Mutating a minibinder against a Sphingomonas PqqD family protein

The target was a PqqD family protein, or possibly one domain of it, from an unclassified Sphingomonas. Its site comprised a set of strands and the helices beside them. The binder had 65 residues. All structures and outcomes below were computed, so they are plausible predictions that no experiment has checked.

Target sequence: MTITDDMMISQTGNALSTEIDGEAVLIGLETGRYFGLDSIGTEIWRRIEQPCRLDRLCTDLAEAFEGDPAMITAETRAFLALLVERDLARAA

Starting binder: MSERERIRERLKDPEFLRAVARNVLREARKVRAPDEIRITARTPEGNRLPVTVDRLFRFFLRAAQ

Structure prediction before any mutation:
């Protein structure tokens, strides 16, 4: 599935999660696979606890993190696509 | 109920989940693979727990402090 700027992104609820020293560890309930996030991935995970537009999410992250906004946007989209592929997030 | 299902249900307990997750991260850090890895973690009781860890993602950017 291709994720577009107007889509709402949210957690599916198909994973358990916890944070160890500010970094999330996710466990897919269907697969039993563990997924570790760094601090930035953890922040993105927190921000999609409730549905959020992709374009708004990327804008907010570019303001929150140091770096090239285009790179932040590209990395965020790639990460979200992986979460959707793993059924950890949904895009509607 | 299988042992796998029993462990899955216990993971819903926040304290158990954190203990297992901490051990999984410690074991995963010993492996320098960028892709999916298979490790043996341990429950708080010391029981072996084989886990599959998907690729850890790293962003090139640092969080603002």
């Amino acid at each position: 599935m291709t994720i577009t700027d107007d889509m709402m992104i949210s957690q599916t609820g198909n994973a358990l999660s916890t944070e160890i020293d500010g970094e999330a560890v996710l466990i897919g309930l269907e697969t039993g696979r563990y997924f570790g996030l760094d601090s930035i991935g953890t922040e993105i995970w927190r921000r999609i606890e409730q549905p959020c537009r992709l374009d708004r999410l990327c804008t907010d992250l570019a303001e929150a993190f140091e770096g090239d906004p285009a790179m932040i946007t590209a990395e965020t989209r790639a990460f979200l696509a992986l979460l959707v592929e793993r059924d950890l997030a949904r895009a509607a | 109920m299988s042992e796998r299902e029993r462990i899955r249900e216990r993971l819903k307990d926040p304290e158990f989940l954190r203990a297992v997750a901490r051990n999984v991260l410690r074991e995963a850090r010993k492996v320098r693979a960028p892709d999916e890895i298979r490790i043996t973690a341990r429950t708080p009781e010391g029981n072996r727990l084989p886990v599959t860890v998907d690729r850890l993602f790293r962003f090139f950017l640092r969080a603002a402090q």

In the starting model, the binder's second helix lay across the target's strands, its second strand paired with the backbone of target Tyr34, and its third helix met the target's helices. Each mutant was compared with the incumbent, the best design so far, and its mutations were kept only if it took that place. Mutated residues always belonged to the binder.

With phenylalanine in place of Arg8, arginine in place of Phe57 and glutamate in place of Phe59, predicted affinity was maintained. Phe8 still touched target Leu29 but lost the hydrogen bond to its backbone, and Arg57 made no steady contact. Glu59 gave up Phe59's packing against target Ile40, Ile44 and Phe79, while binder Leu11 gained target Ile27. The contacts did not explain why so much loss was tolerated.

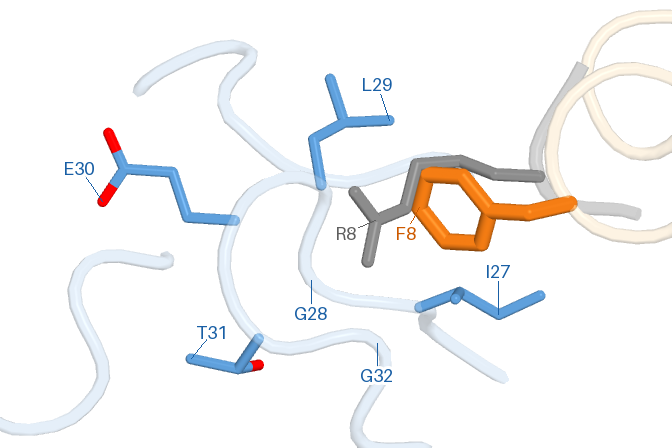
Phenylalanine (orange) in place of Arg8 (gray), with target Ile27, Leu29 and Thr31 (blue). Throughout, dashed lines are the polar contacts of just the one model drawn; the text counts only contacts that most of the models share.

For arginine in place of Ala21 and proline in place of Phe57, predicted affinity was severely compromised. The model could not place this mutant reliably. Ala21 had nestled against target Ile20 and Val25, where a long, charged side chain probably fitted poorly, although proline could also have distorted the loop after the second strand.

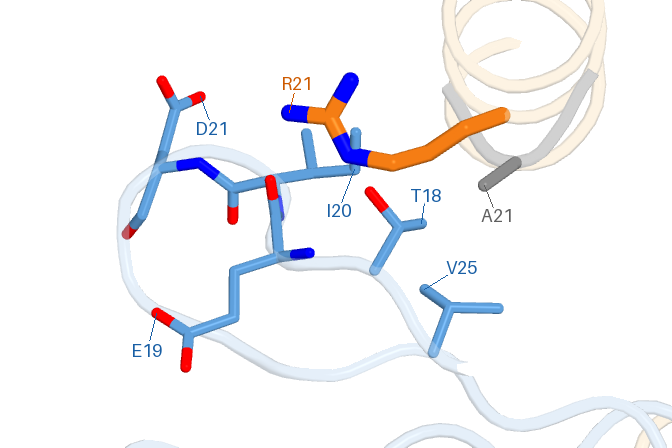
Arginine in place of Ala21, overlaid on the earlier pose, with target Thr18, Ile20 and Val25.

In a word, the prediction for asparagine in place of Asp54, threonine in place of Leu61 and arginine in place of Ala63 was neutral. Asn54 traded salt bridges with target Arg33 and Arg86 for hydrogen bonds to Arg33 and the Gly36 backbone. In the third helix, Thr61 bonded to the backbone of target Glu66, and Arg63 paired with target Glu43 but approached the like-charged Arg46. Gains and losses may have cancelled.

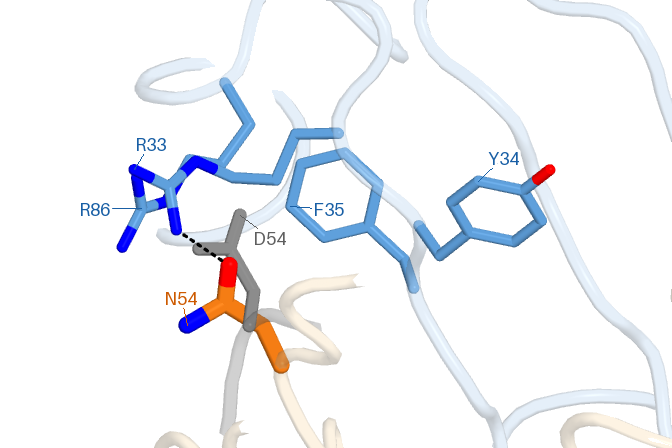
Asparagine in place of Asp54, with target Arg33, Tyr34, Phe35 and Arg86.

Should the binder carry arginine in place of Val51 and methionine in place of Phe59, the model predicted, affinity would fall. No trustworthy pose emerged. Val51 had rested on target Tyr34, and Phe59 among the target's helices. Since position 59 had already tolerated glutamate, the charge beside Tyr34 was the likelier culprit.

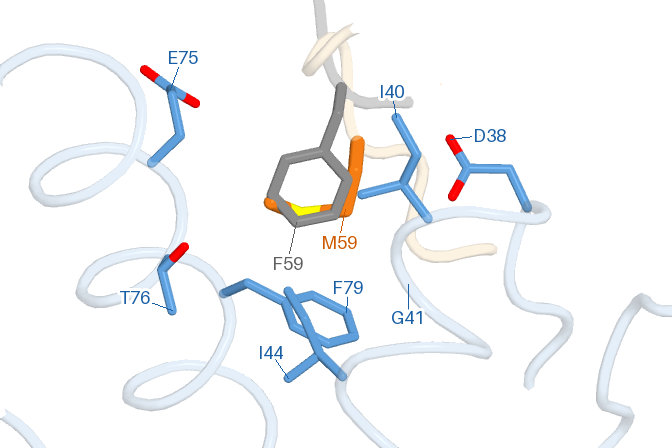
Methionine in place of Phe59, with target Ile40, Ile44, Glu75 and Phe79.

It seemed that alanine in place of both Leu49 and Phe60, with glycine in place of Ala63, left predicted affinity lower. The pose was uncertain. The original residues had, respectively, grazed target Tyr34 and leaned on target Glu75 and Phe65. Trimming them together may have weakened the binder's own fold, especially as glycine destabilizes helices.

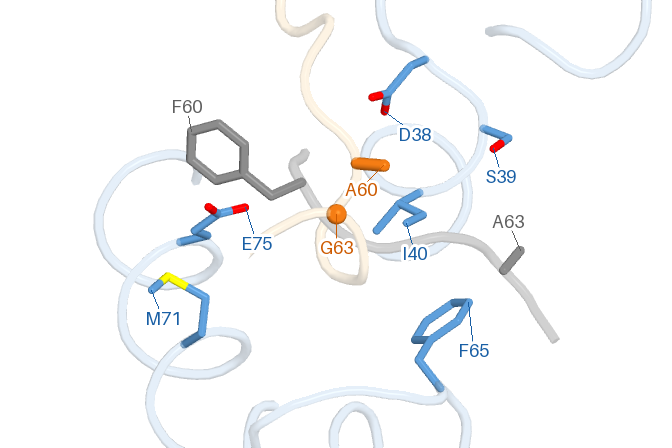
Alanine in place of Phe60 and glycine in place of Ala63, with target Phe65, Met71 and Glu75.

Following phenylalanine in place of Leu17, methionine in place of Ala21 and glycine in place of Phe57, predicted affinity decreased. No dependable placement was found. Leu17 had touched target Thr18, close to where Ala21 met target Ile20 and Val25. Enlarging both may have pushed the helix off the strands, while glycine may have loosened the loop.

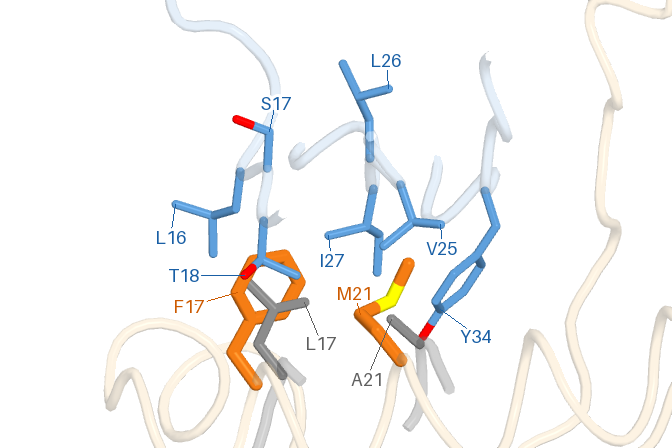
Phenylalanine in place of Leu17 and methionine in place of Ala21, with target Thr18, Val25, Ile27 and Tyr34.

For arginine in place of Lys12, lysine in place of Ala21 and methionine in place of Phe59, predicted affinity was badly compromised. The complex could not be modelled with confidence. Exchanging Lys12, which lay against target Leu16, was conservative. Every larger residue tried at position 21 had accompanied a loss, worst when charged, suggesting a tight, nonpolar spot, though none was tested alone.

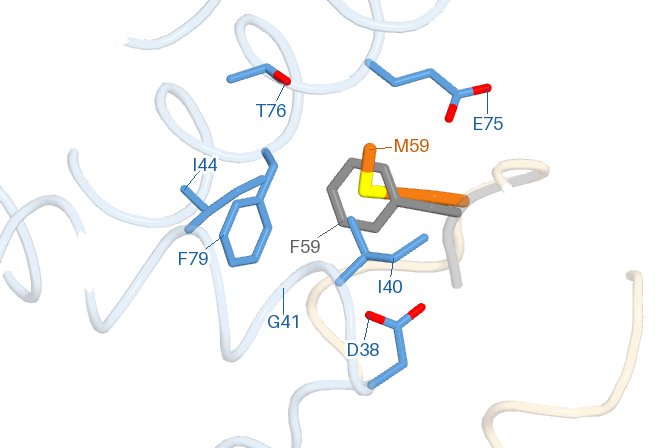
Methionine in place of Phe59, with target Asp38, Ile40, Glu75 and Phe79.

The one-word prediction for arginine in place of Leu17 and glutamate in place of Asp54 was better. Where leucine had touched only target Thr18, Arg17 also lay along Leu16 and Ile27 and hydrogen-bonded to the Ser17 backbone, using both its nonpolar stem and its polar tip. The longer Glu54 kept the salt bridges to target Arg33 and Arg86 and added backbone pairing with Gly36. This mutant became the incumbent.

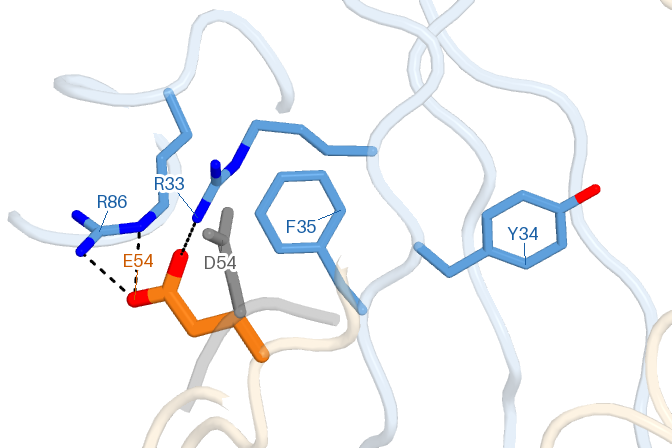
Glutamate in place of Asp54, with target Arg33, Tyr34, Phe35 and Arg86.

Were the binder to carry leucine in place of Glu54 and arginine in place of Ala64, affinity was expected to fall. The pose shifted. Leu54 found target Leu37 and Phe79 but lost the salt bridges and the backbone pairing with Tyr34, while Arg64 added hydrogen bonds around target Phe65. As asparagine had been tolerated, position 54 probably needed polarity more than charge itself.

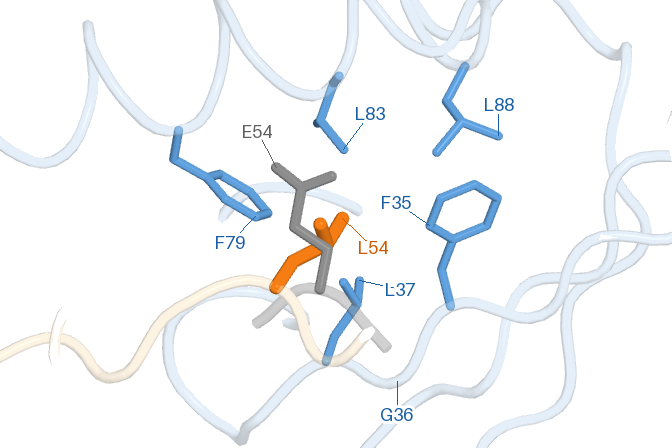
Leucine in place of Glu54, with the old binder overlaid on the new pose, beside target Phe35, Leu37 and Phe79.

Isoleucine in place of Leu56, threonine in place of Leu61 and leucine in place of Ala63 appeared to leave predicted affinity where it was. Ile56 still met target Leu37 and Phe79, losing Phe35 but gaining a backbone bond to Asp38. Thr61 only brushed target Ile40, and Leu63 reached target Ile72. Either branched hydrocarbon seemed adequate at position 56.

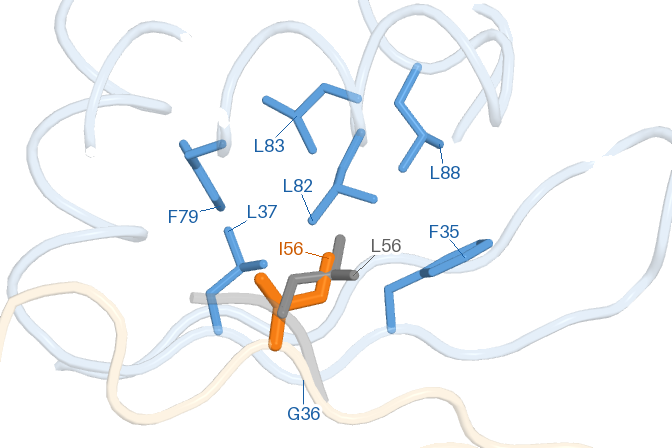
Isoleucine in place of Leu56, with target Phe35, Leu37 and Phe79.

After threonine in place of Val20 and valine in place of Thr52, modelled affinity was maintained. The more polar Thr20 drew back from target Tyr34, and binder Ala21 lost touch with target Ile20. Val52 preserved both the contact with target Arg33 and the backbone pairing with Tyr34, which may have helped hold the interface.

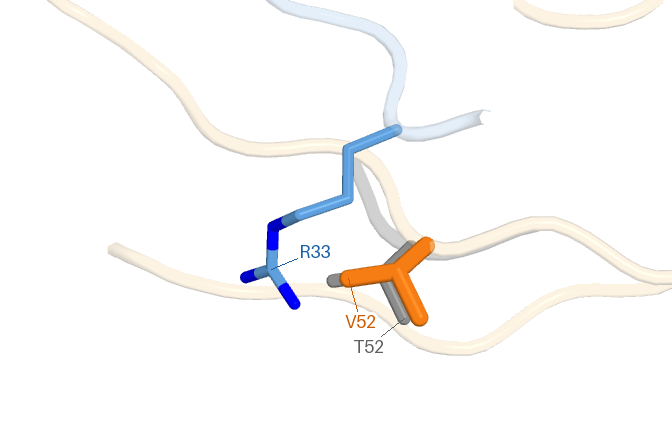
Valine in place of Thr52, with target Arg33.

For methionine in place of Arg8, leucine in place of Arg58 and glutamate in place of Phe59, predicted affinity was improved. Met8 exchanged a hydrogen bond for nonpolar contact with target Ile27 and Leu29. Arg58 had merely skimmed target Asp38, whereas Leu58 bonded to it through the backbone and settled against Ile40, Glu75 and Phe79. Phe59 had already left that patch in the incumbent, so glutamate probably cost little. All three mutations were carried forward.

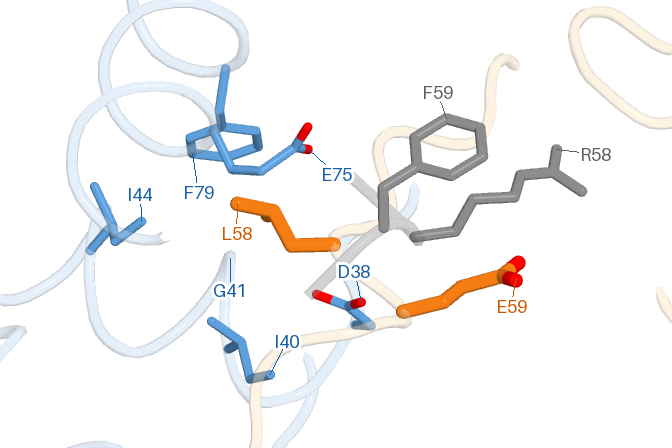
Leucine in place of Arg58 and glutamate in place of Phe59, with target Asp38, Ile40, Glu75 and Phe79.

Summed up briefly, leucine in place of Phe57, histidine in place of Leu58 and glutamate in place of Ala63 were predicted to be far worse. Leu57 lost target Leu37, and Glu63 left target Phe65 to graze the like-charged Glu66. His58 kept leucine's partners, so contacts alone hardly explained the size of the drop. Burying a polar ring against target Ile40 and Phe79 may have been costly.

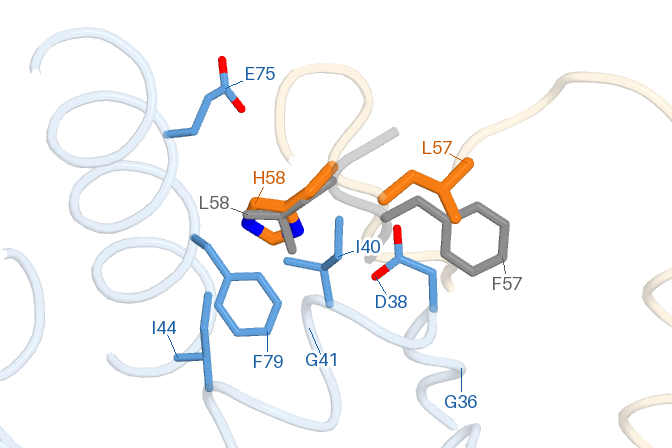
Histidine in place of Leu58 and leucine in place of Phe57, with target Asp38, Ile40, Glu75 and Phe79.

Should the binder carry just valine in place of Thr52, the model indicated, affinity would hold steady. Backbone pairing with target Tyr34 persisted. Valine and threonine have similar shapes and both suit strands, so the hydroxyl appeared dispensable.

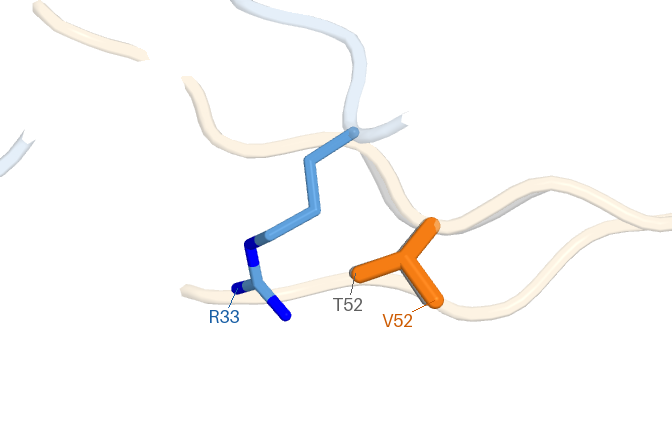
Valine in place of Thr52, beside target Arg33.

It seemed that glutamate in place of Val53 and lysine in place of Arg62 left predicted affinity far lower. The model settled on no reliable arrangement. Arg62 had bonded to target Glu66 through its backbone, which lysine could also have done. Val53 had pressed on target Tyr34, making a buried charge there the more plausible cause.

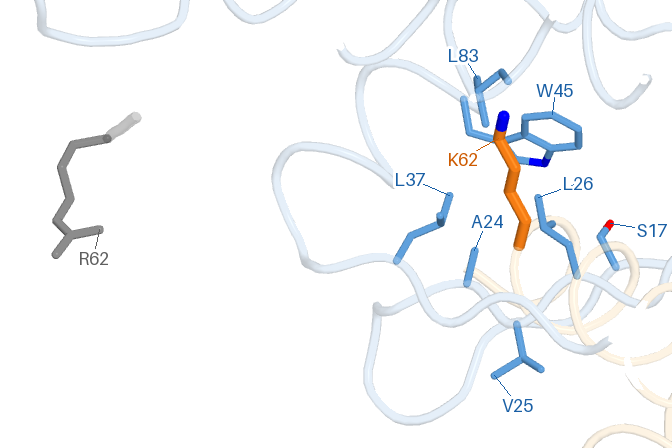
Lysine in place of Arg62, overlaid on the earlier pose, with target Val25, Leu26, Leu37 and Trp45.

With tryptophan in place of Phe60 and lysine in place of Ala63, computed affinity was maintained. Trp60 stayed on target Glu75 and swapped Met71 for Ile72, while Lys63 lost target Phe65. A larger ring brought no evident advantage here.

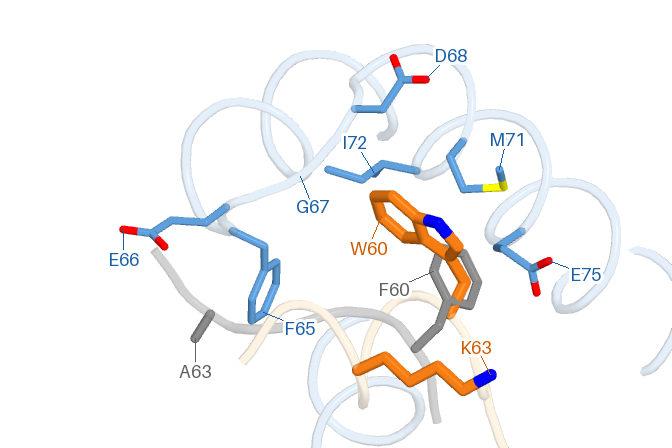
Tryptophan in place of Phe60 and lysine in place of Ala63, with target Phe65, Met71, Ile72 and Glu75.

For arginine in place of Phe57, serine in place of Phe60 and asparagine in place of Ala63, predicted affinity was improved. Arg57 left target Leu37 but stayed beside the acidic Asp38. Ser60 gave up target Met71 and hydrogen-bonded to Glu75, and Asn63 had no lasting partner. Polar residues may have suited this acidic edge better than aromatic ones. This mutant became the incumbent.

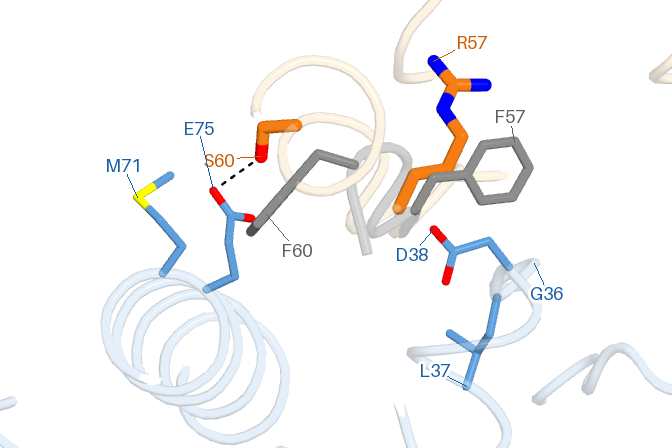
Serine in place of Phe60 and arginine in place of Phe57, with target Asp38, Met71 and Glu75.

In a word, valine in place of Ile37 was predicted to be better. Neither residue, in the binder's first strand, touched the target steadily, so contacts offered no explanation. An effect on the binder's own packing was possible. The mutation was kept.

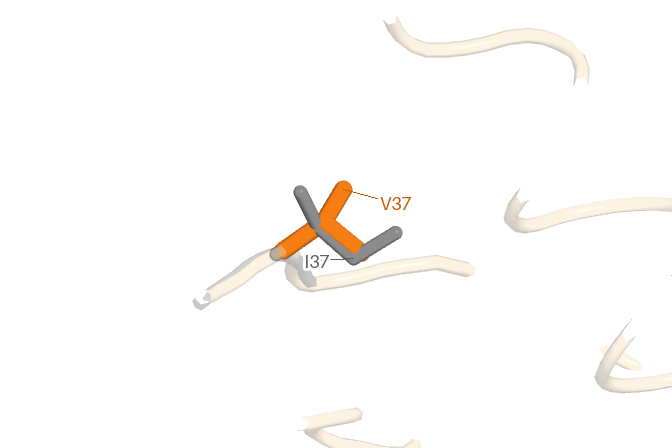
Valine in place of Ile37, with no target residue near enough to be drawn.

That mutant was the overall best, with a confidently modelled interface and predicted affinity far above that of the start. It carried Met8, Arg17, Val37, Glu54, Arg57, Leu58, Glu59, Ser60 and Asn63.

Final binder: MSERERIMERLKDPEFRRAVARNVLREARKVRAPDEVRITARTPEGNRLPVTVERLRLESLRNAQ

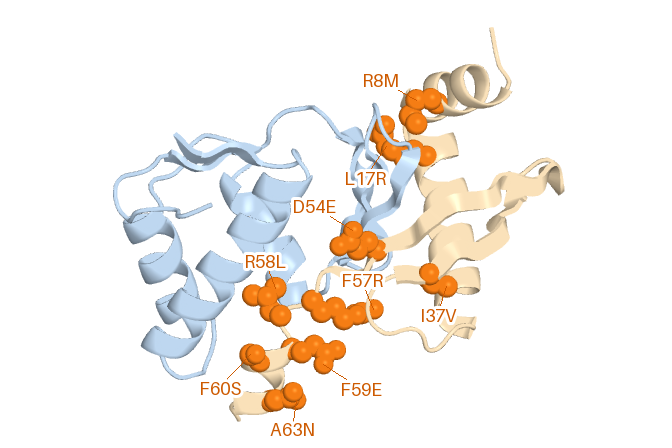
The whole final complex, with the target pale blue, the binder pale orange and the side chains that differ from the start as orange spheres.

Since most mutations came in groups, the preferences at single positions remained inferences. The predictions favored a binder strand paired with target Tyr34 and Gly36, with valines at binder positions 51 and 53 against the tyrosine ring and a polar residue, preferably glutamate, at 54 facing target Arg33 and Arg86. Over the target's strands, they favored methionine at 8, arginine at 17 and a small alanine at 21. Toward target Phe79 and its neighbors, they favored leucine or isoleucine at 56 and leucine at 58, with polar residues at 57 and 60 beside target Asp38 and Glu75. They weighed against bulk at 21, charge at 51 or 53, leucine at 54 and histidine at 58.